Target: addiction module antidote protein, HigA family, from Pseudomonadota (possibly a single domain): MVKTHGNEFRPDYAVAPGEVLGEELEVRGMTQQELAKRTGLSPNYIVSVVQAKSSITPETALKFERTLGMPADYWLNLESEYQQALPWDYE

Starting minibinder: MEERIKEIYKELRELKQEYADIILTIYIFFKKKGDKEGRKKAAKEAYKYFREKEEELEKELEELQ

The predicted pose of the binder on its target:
């Protein structure tokens, strides 16, 4: 993987919450459509989260906790870390 | 007793947090290796392990209630 200026450094080591969500659905044998139904979220929104095109909001994180059992703070921390990892300017 | 019930809920919450942390660790580790099959296998094993532990506690909780 590419990491920094060298050909071995990559900023794509940042893990979007949607990547973890996709893994979780696969492990459970749950489709994105089934997750949408159980959470009350639209299927298009679920797809956008899995593809890292939409952020996880506190409301969404709570719905994921109720449906998947993984704490809402877990999802929100992943989102926060992902957003901070995208820019490299300063912390 | 009521204190055991509270302890079981705490243990379940801790198991869910540990599971979430392990799944992230597996994803990052195997993504860096480019080992998709290893990732899927490890993730399934982690899920099975934590579900077994949760089910034991859930059964105890049901018997206390």
């Amino acid at each position: 993987m590419v990491k920094t200026h060298g050909n071995e450094f990559r900023p794509d080591y940042a893990v979007a919450p949607g990547e973890v969500l996709g893994e979780e659905l696969e492990v459970r044998g749950m489709t994105q459509q089934e997750l949408a139904k159980r959470t009350g979220l639209s299927p298009n929104y679920i797809v956008s989260v899995v593809q890292a095109k939409s952020s996880i909001t506190p409301e969404t994180a709570l719905k994921f906790e109720r449906t998947l059992g993984m704490p809402a703070d877990y999802w929100l921390n992943l989102e926060s870390e992902y957003q901070q990892a995208l820019p490299w300017d300063y912390e | 007793m009521e204190e055991r019930i509270k302890e079981i809920y705490k243990e379940l919450r801790e198991l869910k947090q540990e599971y979430a942390d392990i799944i992230l660790t597996i994803y990052i580790f195997f993504k860096k290796k480019g080992d998709k099959e290893g990732r899927k296998k490890a993730a399934k094993e982690a899920y099975k392990y934590f579900r077994e532990k949760e089910e034991e506690l859930e059964k105890e909780l049901e018997e206390l209630q």

All structures and effects on binding described here were computed predictions, not measurements.

## Variant 1

Mutating binder leucine 24 to valine was predicted to hold the target more weakly than the starting design, which remained the baseline. In the first helix, leucine lay against target Val15 and Leu78. Valine kept Leu78 and met Tyr74 but lost Val15, suggesting that it was too short to span this hydrophobic patch.

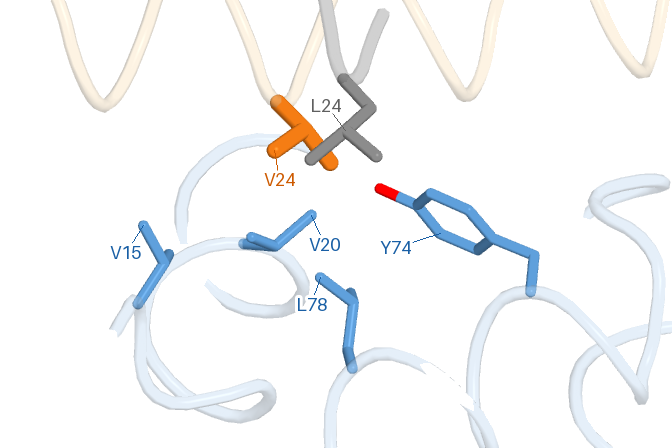
Leucine 24 (gray) to valine (orange), with target Val15, Val20, Tyr74 and Leu78 (blue). These views use one predicted model apiece and draw its polar contacts as dashes; only those that persist from model to model count as bonds in the text.

## Variant 2

Aspartate 21 to asparagine, isoleucine 23 to leucine, arginine 39 to asparagine and alanine 43 to leucine together gave a large loss in predicted binding. No reliable complex emerged, so new contacts could not be read. Asparagine could not replace the salt bridge from binder Arg39 to target Glu23, and leucine 43 may have crowded that glutamate, but no single mutation could be blamed.

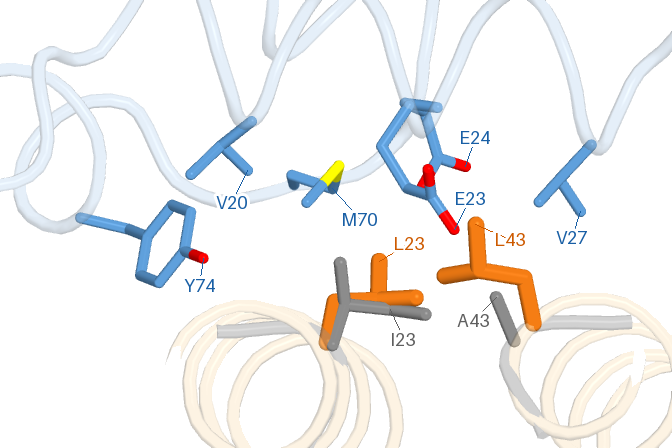
Isoleucine 23 and alanine 43 to leucine, overlaid on the baseline pose near target Val20, Glu23, Glu24 and Val27.

## Variant 3

The modeled complex suggested that lysine 40 to leucine, in the second helix, tightened binding. Leucine gave up a salt bridge to target Glu26 but still rested against it, and binder Tyr27 gained contact with target Glu23. An exposed ion pair competes with water and may have been worth less than a snug nonpolar contact. This variant became the baseline.

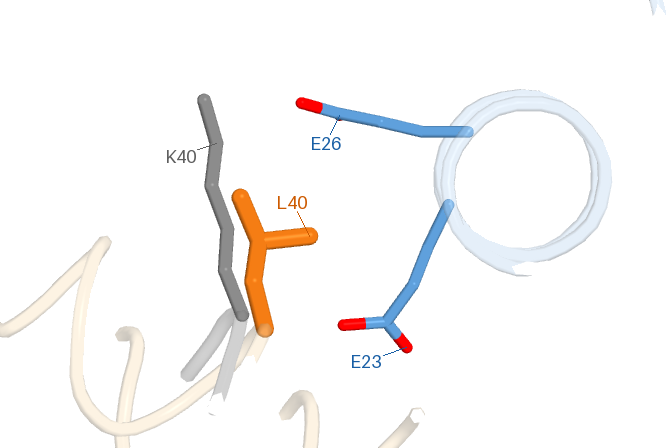
Lysine 40 to leucine, with target Glu23 and Glu26.

## Variant 4

The predicted verdict on arginine 39 to lysine was reduced binding, and arginine was kept. Both side chains lay along target Glu23 and formed a salt bridge with it, so the contacts did not explain the loss.

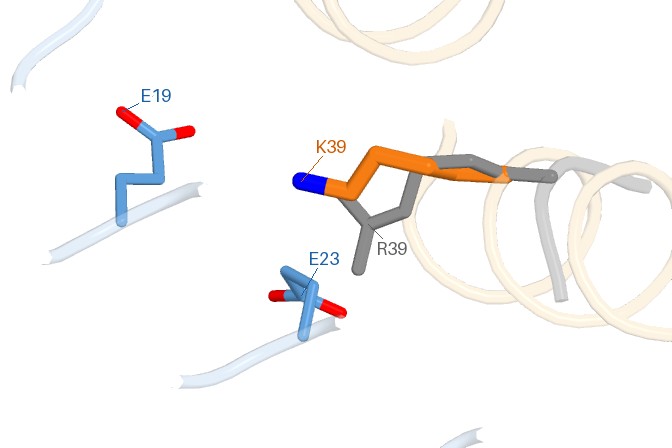
Arginine 39 to lysine, with target Glu19 and Glu23.

## Variant 5

Changing lysine 16 to arginine seemed to do nothing for predicted binding. Either residue reached from the first helix to Gly69 in a target loop, and binder Gln17 picked up target Pro71 without evident benefit. The baseline stood.

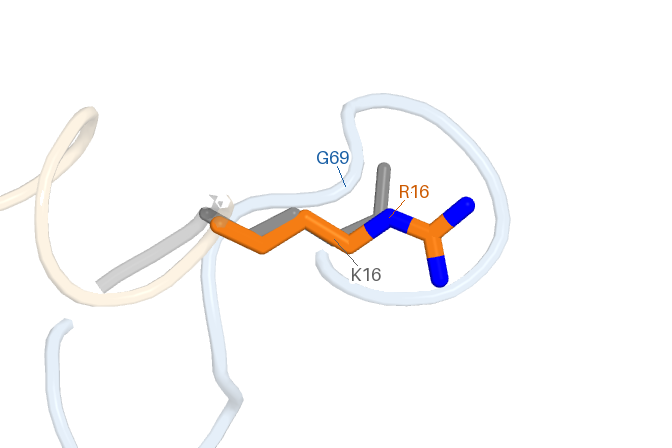
Lysine 16 to arginine, with target Gly69.

## Variant 6

With alanine 20 mutated to glycine, the target was expected to be held more tightly. Alanine's contacts with target Met70 and Tyr74 disappeared, but the backbone hydrogen bond to Tyr74 survived, and binder Arg13 gained salt bridges to target Glu65 and Asp73. Glycine usually destabilizes a helix, but removing the methyl group may have let this one settle closer to the target. The mutation joined the baseline.

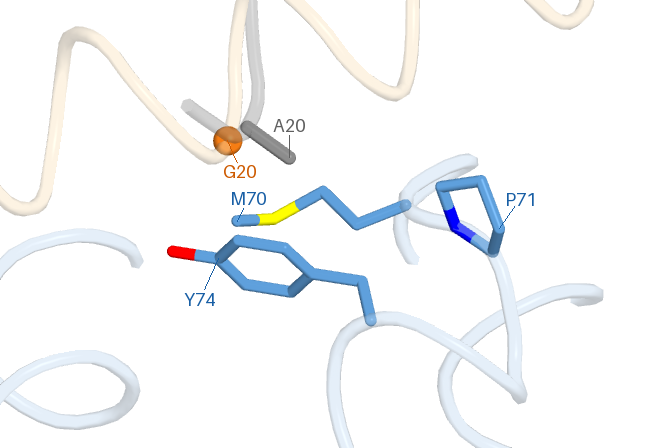
Alanine 20 to glycine, with target Met70, Pro71 and Tyr74.

## Variant 7

Binding was computed for tyrosine 19 to methionine, and the result was a large loss against the baseline. Tyrosine had touched target Met70 and Glu24 and hydrogen-bonded to the latter, whereas methionine kept only Met70. Binder Leu24 also lost target Leu78, and binder Lys16 came near the like-charged target Arg28. The ring and its hydroxyl probably helped seat the whole first helix.

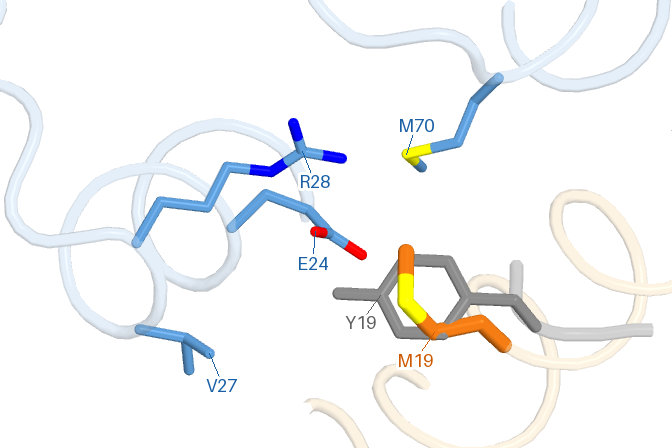
Tyrosine 19 to methionine, with target Glu24, Val27, Arg28 and Met70.

## Variant 8

The model suggested that phenylalanine 29 to tyrosine left binding about the same. Neither ring made lasting contact with the target, so the added hydroxyl had no partner there. Phenylalanine stayed.

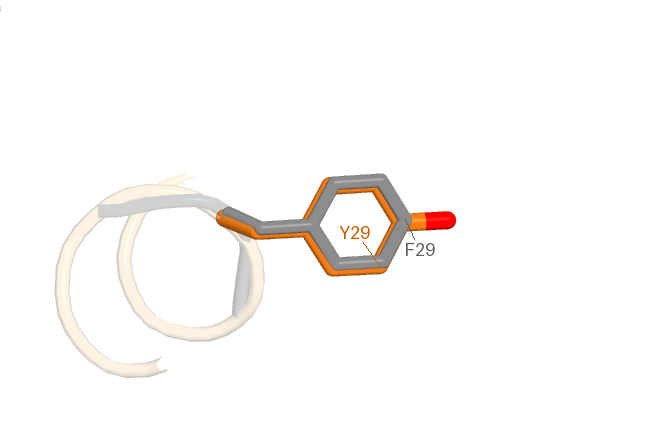
Phenylalanine 29 to tyrosine, with no target residue near enough to draw.

## Variant 9

For arginine 13 to tyrosine, the computed verdict was essentially unchanged binding. Salt bridges to target Glu65 and Asp73 gave way to ring contact and a hydrogen bond with Asp73, while target Pro71 stayed in contact. Binder Gln17 gained target Pro71 and Asp73, but binder Lys16 lost target Gly69 and binder Leu24 lost target Leu78. These exchanges apparently balanced, and the baseline was retained.

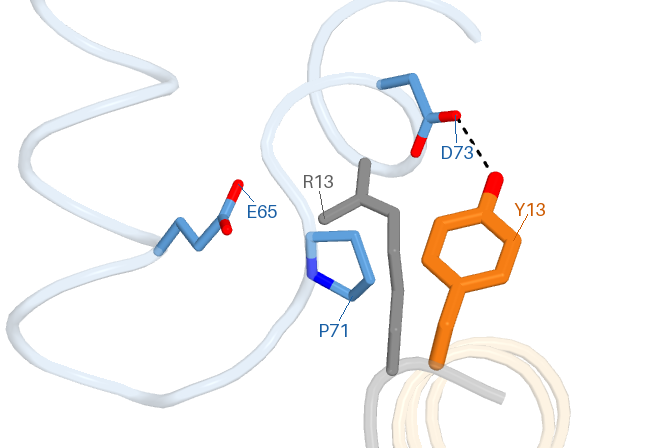
Arginine 13 to tyrosine, with target Glu65, Pro71 and Asp73.

## Variant 10

Combining tyrosine 19 to isoleucine, aspartate 21 to serine, arginine 39 to glutamine and tyrosine 47 to isoleucine seemed to hurt predicted binding badly. The binder could not be placed with confidence. The mutations removed the hydroxyl that bonded to target Glu24, the charge that by now paired with Glu23 and Glu26, and the ring that covered Val27 and Arg28. Variant 7 made position 19 a suspect, though the individual effects were unresolved.

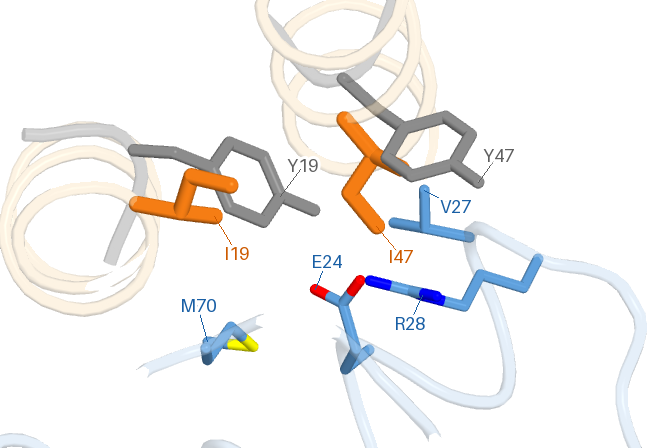
Tyrosines 19 and 47 to isoleucine, overlaid on the baseline pose near target Glu24, Val27, Arg28 and Met70.

## Variant 11

With glutamine 17 to methionine, tyrosine 27 to isoleucine, arginine 39 to lysine and arginine 51 to lysine, the binder was predicted to hold the target more tightly. Methionine settled against target Pro71 and Tyr74, which glutamine had only grazed. Isoleucine lost tyrosine's hydrogen bond to target Glu19 but added Val20 to its contacts with Val15, Glu19 and Glu23. Lysine 39 bridged to target Glu23 but not Glu26, and position 51 stayed off the interface.

Elsewhere, binder Leu40 gained target Val27, while binder Arg13 lost target Glu65 and binder Lys16 lost target Gly69. Better nonpolar contact plausibly drove the gain, especially as lysine 39 alone had been unfavorable, but no mutation could be credited individually. All four entered the baseline.

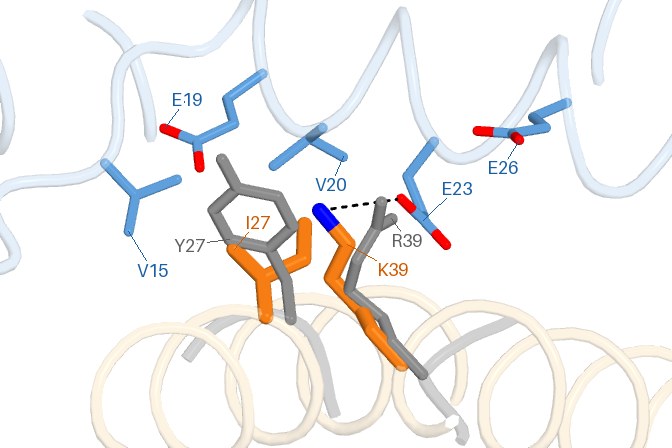
Tyrosine 27 to isoleucine and arginine 39 to lysine, with target Val15, Glu19, Val20, Glu23 and Glu26.

## Variant 12

Lysine 39 to tyrosine was examined for binding, and the prediction fell far below the baseline. Tyrosine still touched target Glu23 but could not form the salt bridge. Binder Ile27 also lost target Glu23, and binder Leu40 lost target Val27. This acidic stretch appeared to need a positive partner, and the bulky ring may have disturbed its neighbors too.

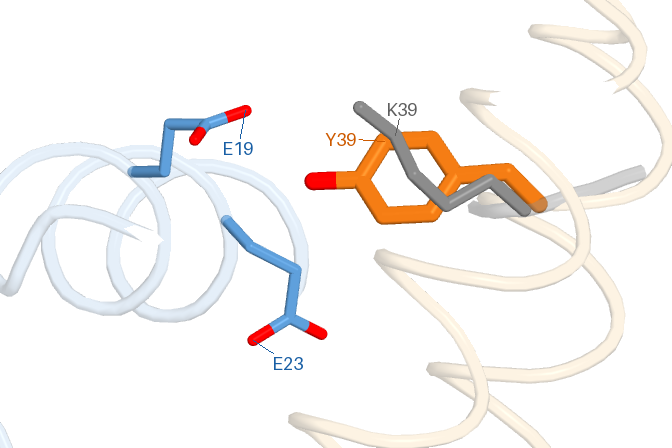
Lysine 39 to tyrosine, with target Glu19 and Glu23.

## Variant 13

The modeled complex suggested that arginine 13 to asparagine, leucine 24 to valine, leucine 40 to lysine and tyrosine 47 to glutamate together loosened binding. Asparagine lost the salt bridge to target Asp73, and valine kept target Val15 but lost Leu78, again covering only part of that patch. Lysine 40 regained the bridge to target Glu26 but left Val27, and glutamate 47 lost target Arg28. The loss agreed with variants 1 and 3 but could not be apportioned, and the baseline stood.

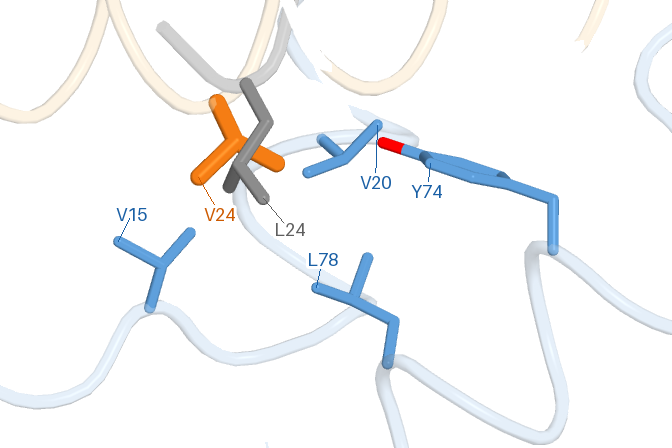
Leucine 24 to valine, with target Val15, Val20, Tyr74 and Leu78.

## Variant 14

On the current baseline, the predicted verdict on arginine 13 to tyrosine was unchanged binding. A hydrogen bond to target Asp73 and contact with Pro71 replaced the salt bridge to Asp73. As in variant 9, a neutral donor seemed to serve as well as a charge. Arginine stayed.

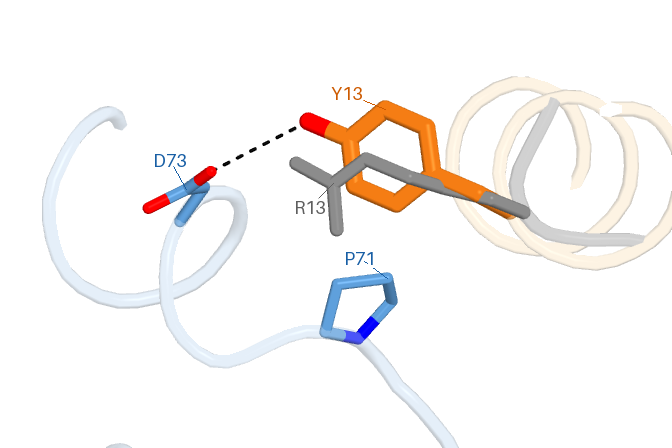
Arginine 13 to tyrosine, with target Pro71 and Asp73.

## Variant 15

Lysine 16 to methionine, glycine 20 to aspartate, isoleucine 28 to methionine and lysine 31 to arginine together seemed to hurt predicted binding severely. Methionine 16 kept target Pro71, methionine 28 added target Tyr13, and arginine 31 kept the bridge to target Glu19 while bonding to the Ala14 backbone. However, aspartate 20 lay against target Tyr74, binder Met17 lost target Pro71 and Tyr74, and binder Arg13 lost target Asp73. A charged side chain where glycine had beaten alanine may have pushed the helix away, though this was not tested alone.

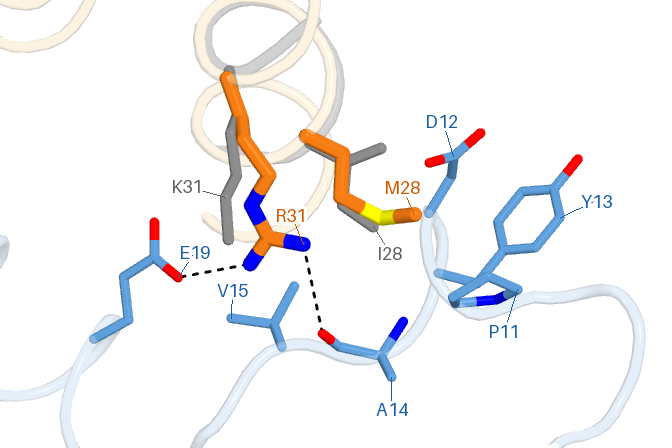
Lysine 31 to arginine and isoleucine 28 to methionine, with target Tyr13, Ala14, Val15 and Glu19.

## Variant 16

With lysine 16 mutated to arginine on this baseline, the target was expected to be held about equally tightly. Arginine kept target Pro71 and also reached Gly69, but neither side chain formed a salt bridge, and the extra reach apparently mattered little. Lysine stayed.

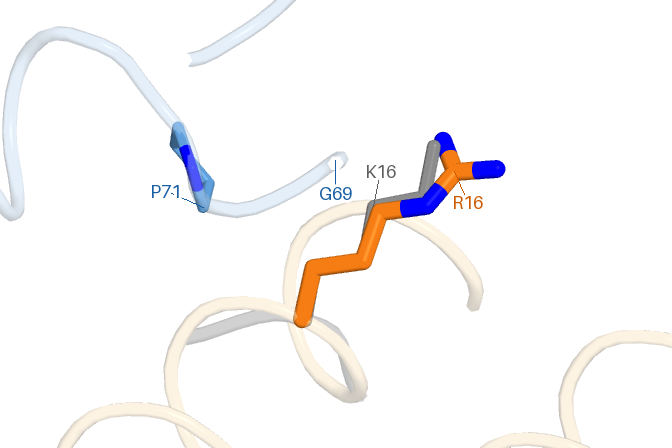
Lysine 16 to arginine, with target Gly69 and Pro71.

## Variant 17

Binding computed for aspartate 21 to glutamine was on a par with the baseline. Both residues only brushed target Tyr74, suggesting that charge mattered little at this edge of the interface. The mutation was not kept.

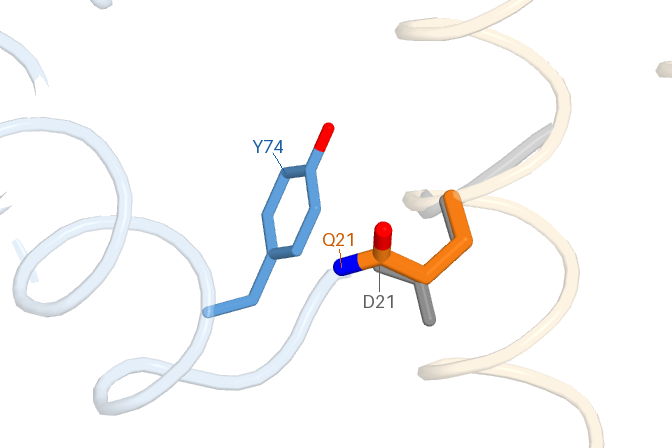
Aspartate 21 to glutamine, with target Tyr74.

## Variant 18

The model suggested that lysine 44 to aspartate, in the second helix, loosened binding. Lysine had lain against target Val27, which the short aspartate scarcely reached. A negative charge near target Glu26 may have added to the cost. Lysine was retained.

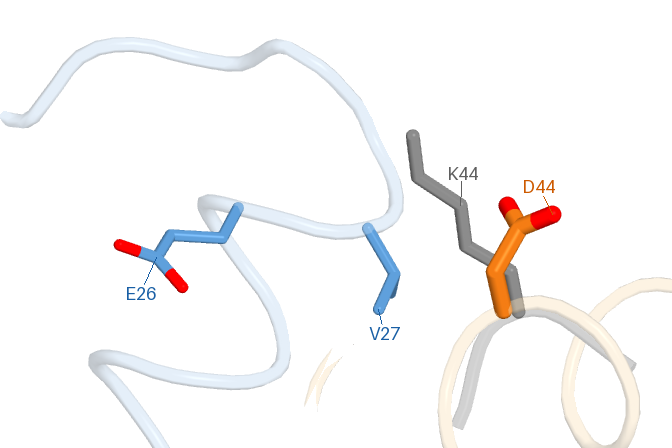
Lysine 44 to aspartate, with target Glu26 and Val27.

## Variant 19

The computed verdict on methionine 17 to leucine was little change in binding. Leucine kept target Pro71 but lost Tyr74, suggesting that the latter contact was dispensable here. The baseline kept methionine.

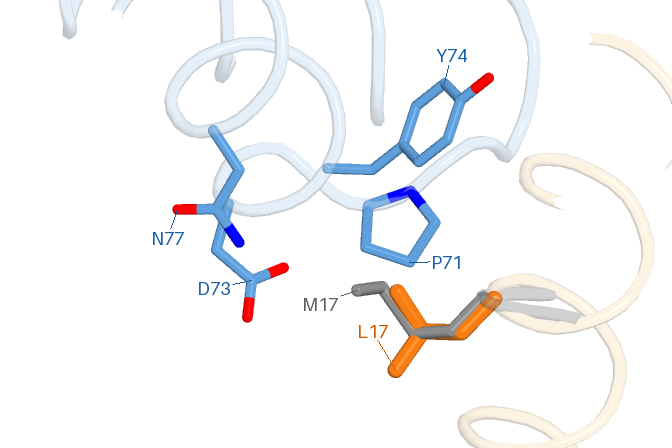
Methionine 17 to leucine, with target Pro71, Asp73, Tyr74 and Asn77.

## The final design

Variant 11 was the best design, with a confidently modeled interface and predicted binding far better than at the start. It carried glutamine 17 to methionine, alanine 20 to glycine, tyrosine 27 to isoleucine, arginine 39 to lysine, lysine 40 to leucine and arginine 51 to lysine.

Final sequence: MEERIKEIYKELRELKMEYGDIILTIIIFFKKKGDKEGKLKAAKEAYKYFKEKEEELEKELEELQ

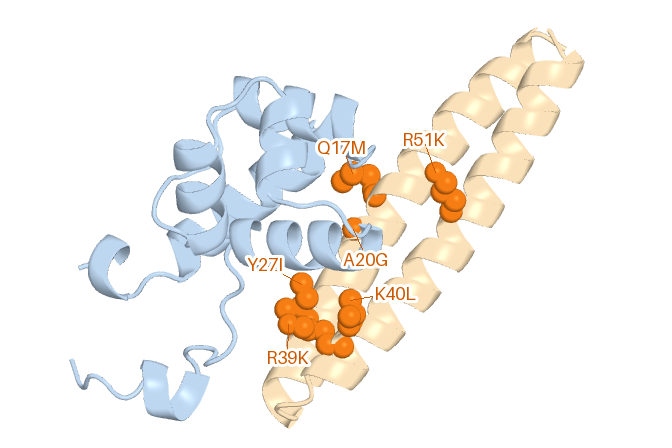
The final complex, with the target in pale blue, the binder in pale orange and mutated side chains as orange spheres.

## What the predictions favored

On the binder's first helix, the predictions favored tyrosine at 19 to hydrogen-bond with target Glu24, glycine at 20 beside target Tyr74, and leucine at 24 to span target Val15 and Leu78. Isoleucine 27 and a nonpolar residue at 17 suited the nearby hydrophobic surface, although their benefit was seen only in combination. Binder Ile28 on target Val15, Lys31 paired with target Glu19, Ala43 on target Glu23 and Tyr47 over target Val27 and Arg28 completed the interface but were never changed alone.

On the second helix, the predictions favored a positive charge at 39 for target Glu23, with arginine ahead of lysine in the only direct comparison. They also favored leucine at 40 against target Glu26 and Val27, and lysine over aspartate at 44. Position 13 accepted arginine or tyrosine as a partner for target Asp73, and positions 16, 21 and 29 tolerated the single mutations tried.

The changes to avoid, by these predictions, were removing the tyrosine at 19 or the charge at 39, shortening the side chain at 24, placing a short acid at 44 and, less certainly, putting a charged side chain at 20.